# Side-chain substitutions in a nanobody against a DUF433 protein

The target is a bacterial DUF433 domain-containing protein: MEDLLNRITLNPDICHGKPTIRNKRYTVDLILDLLTSGMTEQEILEDYPALEREDIFACLAYAARLTRTKTYIKTA

The starting nanobody, numbered sequentially along its chain: QVQLVESGGGLVQPGGSLRLSCAASGRDSGLDNFAPMAWFRQAPGQGLEAVATILDDQGSTYYADSVKGRFTISRDNSKNTLYLQMNSLRAEDTAVYYCAAIRRSGGGKFYWGQGTLVTVSS

All structures and binding outcomes here are predictions from a modeled interface, not measurements.

1. The first mutant is L55→I + I102→L + G108→I. Binder L55, in CDR2, rests against target L35 and F57, while the two CDR3 residues only graze the target. The predicted hold is looser than the starting design's. No reliable pose emerges, so the contacts cannot show which substitution is responsible.

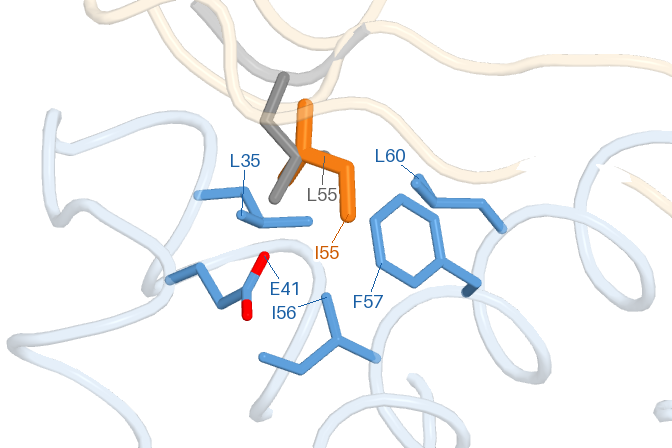
L55→I overlaid on the earlier pose, with the old side chain gray, the new one orange, and target residues including L35 and F57 blue. These views use one predicted model apiece and draw its polar contacts as dashes; a bond that most other predictions lack is treated as absent in the text.

2. D56→Q changes a CDR2 aspartate that brushes target T40. It is predicted to stabilize the complex, and this mutant becomes the current lead. The glutamine finds no steady partner, but binder D57 now lies against target T40. Removing a negative charge near target E41 may be what helps.

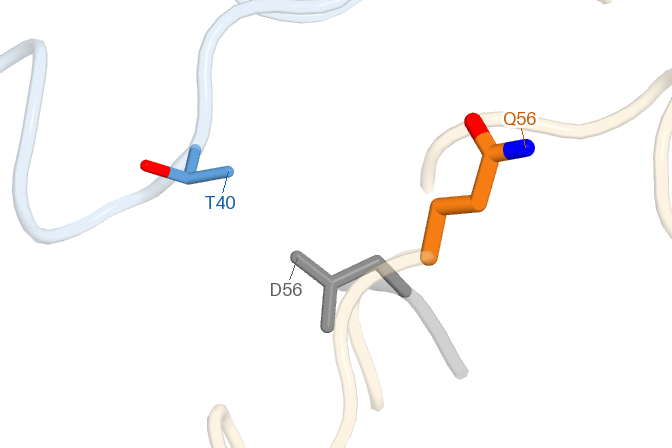
D56→Q beside target T40.

3. T53→A shrinks a CDR2 side chain that touches target F57. According to the prediction, the binder becomes far better at holding the target, and the substitution is carried forward. Alanine still meets F57, while in the binder framework A50 gains target F57 and A61, and L48 gains target A64. Binder L55 gives up target F57, and binder Y62 leaves target L4. The smaller residue probably lets the target helix settle closer to the framework.

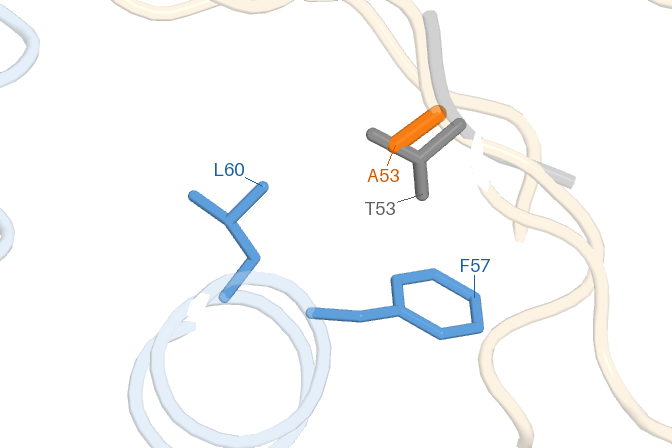
T53→A with target F57 and L60.

4. L31→F + A53→T + K109→I restores threonine opposite target F57 and changes a CDR1 and a CDR3 residue that lack steady contacts. The modeled hold is far looser than the current lead's. Neither F31 nor I109 engages the target, and the framework contacts that arrived with alanine disappear. That reversal points to the threonine, although this mutant does not isolate it.

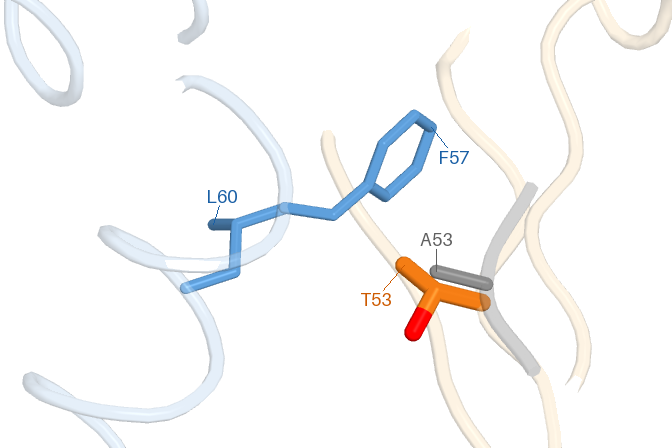
A53→T with target F57 and L60.

5. S60→E + Y62→R + F110→L alters three contact residues. In the current lead, S60 and Y62 of CDR2 both hydrogen-bond to target E41, and Y62 lies against target R53, I56 and F57. F110, in CDR3, covers target A63 and A64. The computed outcome is a greatly destabilized complex, with no dependable pose. Repulsion is plausible, since glutamate would sit near target E41 and arginine near target R53.

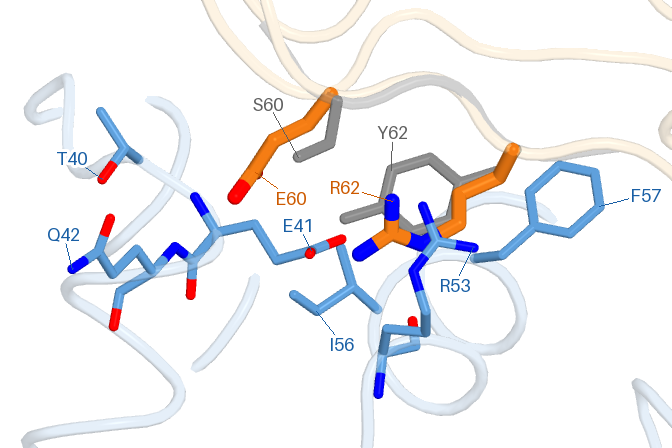
Y62→R and S60→E overlaid on the earlier pose, near target E41, R53 and F57.

6. A53→T + Q56→D + K109→I replaces the alanine on target F57, a glutamine that now hydrogen-bonds to the backbone of target G38, and an unengaged lysine. The binder is predicted to be far worse at holding the target. Its placement is uncertain, but undoing both earlier gains is a likely cause.

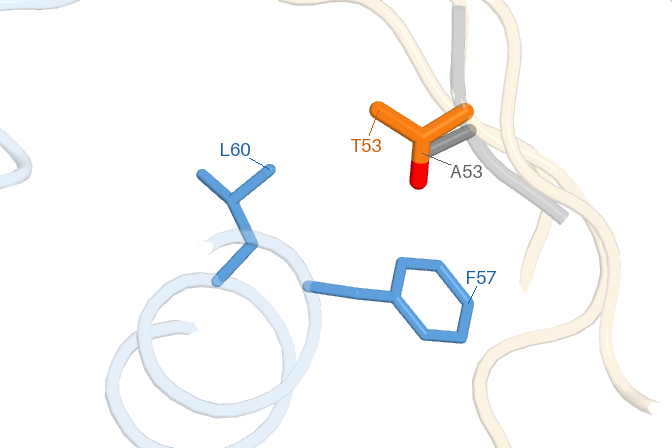
A53→T beside target F57 and L60.

7. Q56→D alone exchanges the amide bonded to target G38 for a shorter, charged group. The expected hold is looser. Aspartate touches target T40 and bonds to the backbone of target E41, but also sits close to that glutamate's negative charge. Binder L55 loses target L35 as well. Repulsion probably outweighs the new hydrogen bond, in agreement with mutant 2.

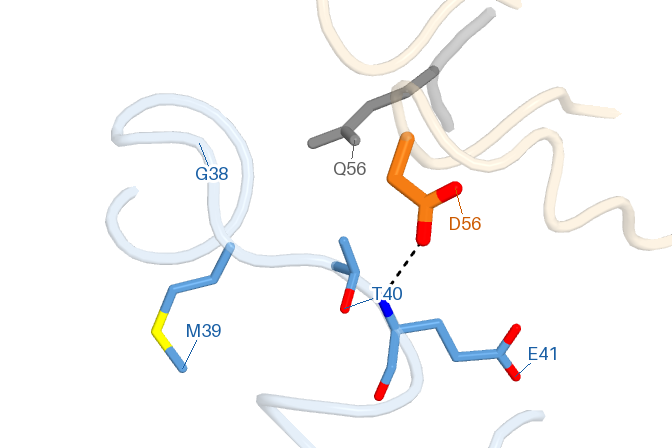
Q56→D with target G38, T40 and E41.

8. P36→R + R104→W + K109→N changes a CDR1 proline resting on target L60, a CDR3 arginine skimming target T36, S37 and G38, and the unengaged lysine. The complex is predicted to be much less stable, and no trustworthy pose results. A long, charged arginine may suit the leucine surface poorly, but its effect cannot be separated from the others.

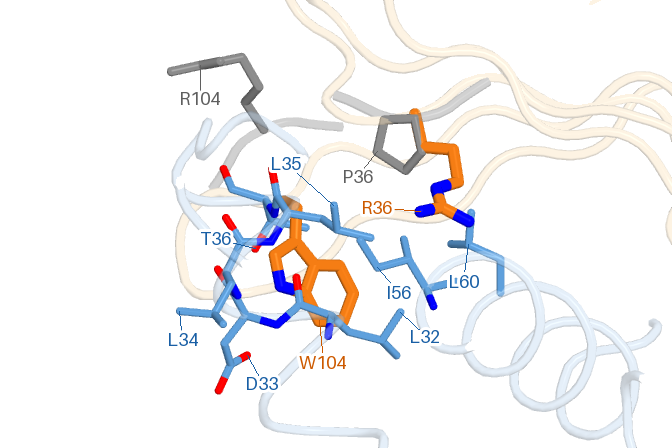
P36→R and R104→W overlaid on the earlier pose, near target L35, T36 and L60.

9. Y62→W enlarges the CDR2 ring that bonds to target E41 and contacts target R53, I56 and F57. According to the prediction, the binder holds the target less well. Tryptophan touches target L4 and F57 without the E41 bond, and binder A50 loses target F57 and A61. Tyrosine seems to offer both a useful hydroxyl and a ring small enough to keep the framework seated.

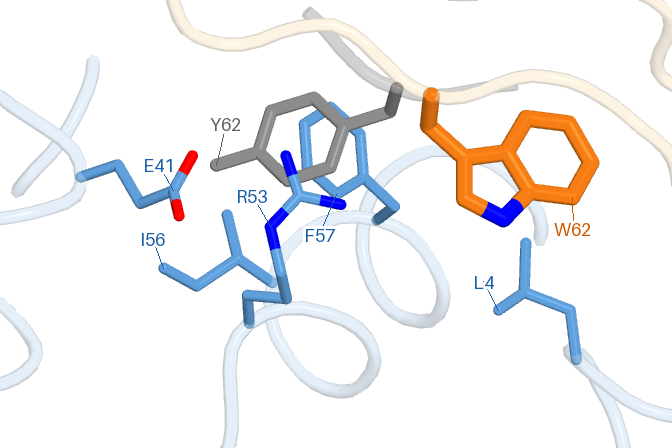
Y62→W with target L4, E41, R53 and F57.

10. A53→Y puts an aromatic ring in place of the methyl group touching target F57. The modeled hold is far looser. Tyrosine reaches both F57 and L60 on the target, but the pose shifts: binder L48 loses target A64 and its backbone bond to target R65, and binder A50 loses target F57. The ring probably acts as a wedge, gaining local contact at the expense of the wider fit.

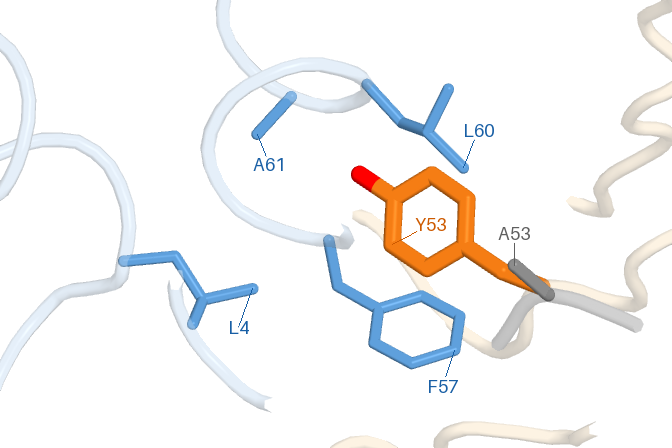
A53→Y with target F57, L60 and A61.

11. A53→Y + Q56→Y + S60→Y replaces the CDR2 residues that meet target F57, G38 and E41, respectively. The computed outcome is strong destabilization. There is no reliable pose to inspect, though crowding is likely, given that A53→Y is already costly alone.

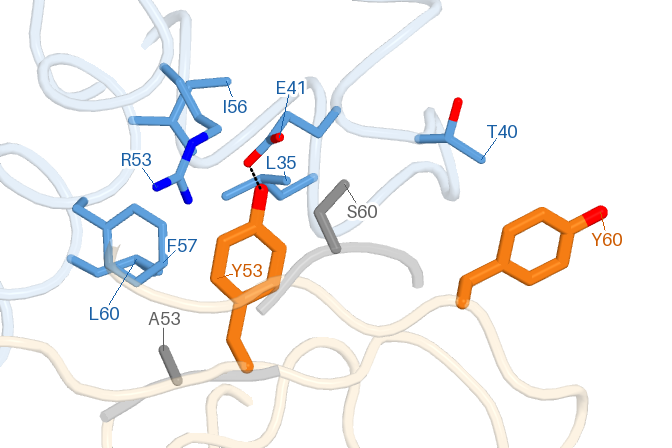
A53→Y and S60→Y with target E41, R53 and F57.

12. Q56→N + R104→Y + F110→Y shortens the amide bonded to target G38, replaces the arginine skimming target T36 to G38, and adds a hydroxyl to the ring on target A63 and A64. The binder is predicted to be better at holding the target, and this mutant becomes the current lead. N56 has no steady partner, while Y104 lies against target T36 and G38. Y110 keeps both alanine contacts and hydrogen-bonds to the backbone of target L60. Either tyrosine could explain the gain, but neither is tested alone.

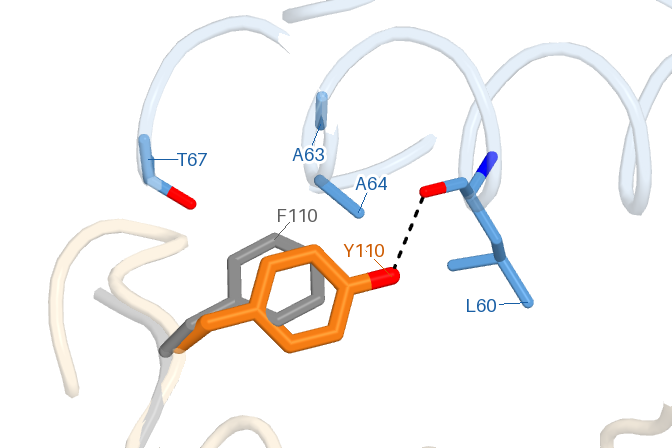
F110→Y with target L60, A63 and A64.

13. A53→S + T61→E + G108→F changes the alanine on target F57, a CDR2 threonine whose backbone bonds to target R53, and a CDR3 glycine grazing target L32. The expected hold is far looser than the current lead's. Without a dependable pose, contacts cannot explain this. Polarity beside F57 and lost loop flexibility are both possibilities.

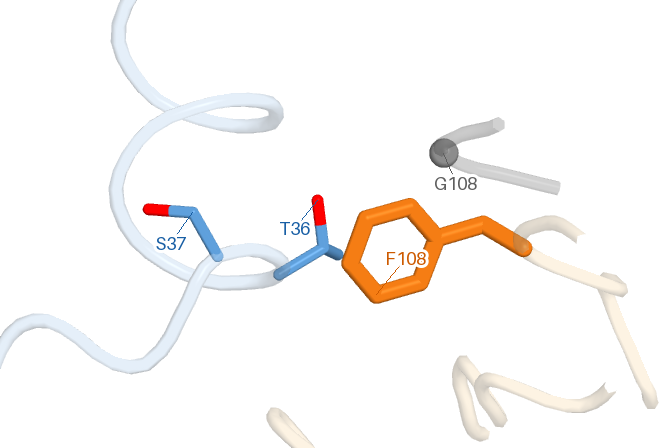
G108→F overlaid on the earlier pose, near target T36 and S37.

14. S60→Y alone replaces the small CDR2 residue tucked against target E41. It is predicted to destabilize the complex greatly. The binder can no longer be placed reliably, which suggests that there is no room for a ring here.

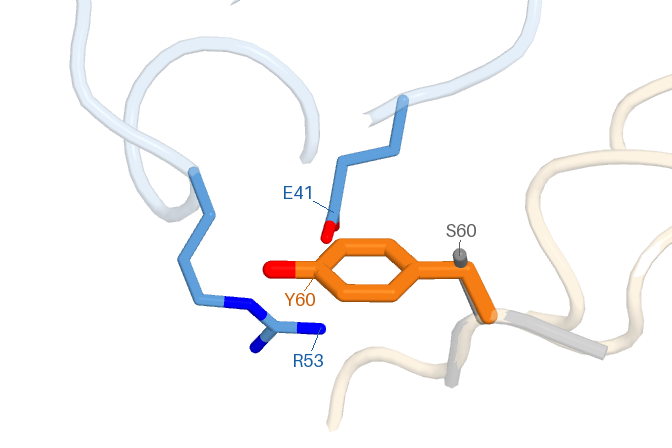
S60→Y overlaid on the earlier pose, near target E41 and R53.

15. A35→S + D57→S + Y110→F spans all three CDRs. Binder A35 touches target T36, D57 contacts target T40 and bonds to the E41 backbone, and Y110 bonds to the target L60 backbone. According to the prediction, the binder is far worse at holding the target. S35 only brushes target L35, and S57 disengages. F110 covers target L60, A63, A64 and T67 but cannot make the hydrogen bond. Several lost contacts probably add up.

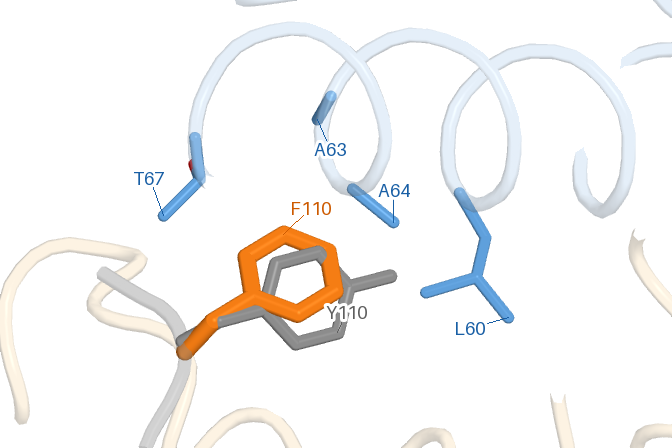
Y110→F with target L60, A63, A64 and T67.

16. S60→T + T61→R + Y104→F changes the serine against target E41, the threonine bonded to target R53, and the tyrosine on target T36 and G38. The modeled hold is far looser, with no trustworthy pose. Extra bulk at binder position 60 or a positive charge near target R53 could contribute, but the cause remains unresolved.

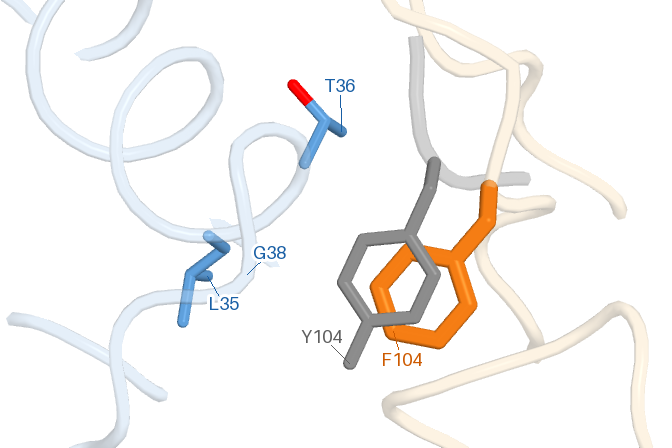
Y104→F with target L35, T36 and G38.

The best design overall is mutant 12, which differs from the start by T53→A + D56→N + R104→Y + F110→Y. Its interface is modeled with confidence, and it is predicted to hold the target far better than the starting nanobody.

Its sequence: QVQLVESGGGLVQPGGSLRLSCAASGRDSGLDNFAPMAWFRQAPGQGLEAVAAILNDQGSTYYADSVKGRFTISRDNSKNTLYLQMNSLRAEDTAVYYCAAIRYSGGGKYYWGQGTLVTVSS

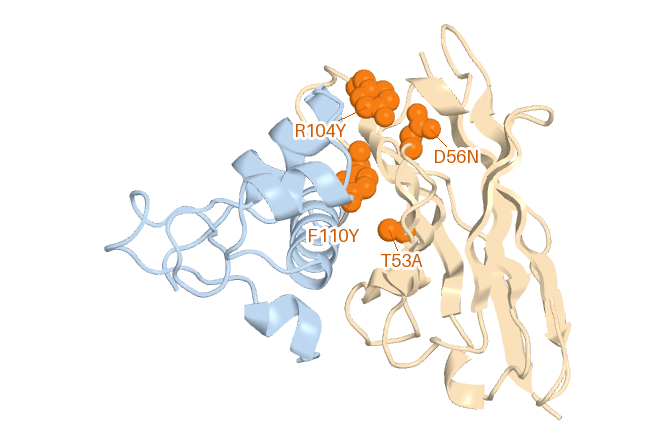
The whole final complex, with the target pale blue, the binder pale orange, and side chains that differ from the start as orange spheres.

The predictions favor a binder that fits closely against the target's helical surface from F57 to R68. Binder P36 and framework residues F40, L48, A50, Y98 and W112 supply much of this largely nonpolar contact. Binder position 53 does best as alanine, since threonine and tyrosine both appear to hold the framework away.

Around target E41, the predictions favor a small serine at binder position 60, tyrosine at 62 and a neutral amide at 56, with binder D57 and T61 providing hydrogen bonds that involve backbone atoms. In CDR3, tyrosines at 104 and 110 are favored as part of a combination, adding ring contact and a bond to the target backbone. The substitutions to avoid are those that add bulk at binder positions 53, 60 or 62, or a negative charge at 56.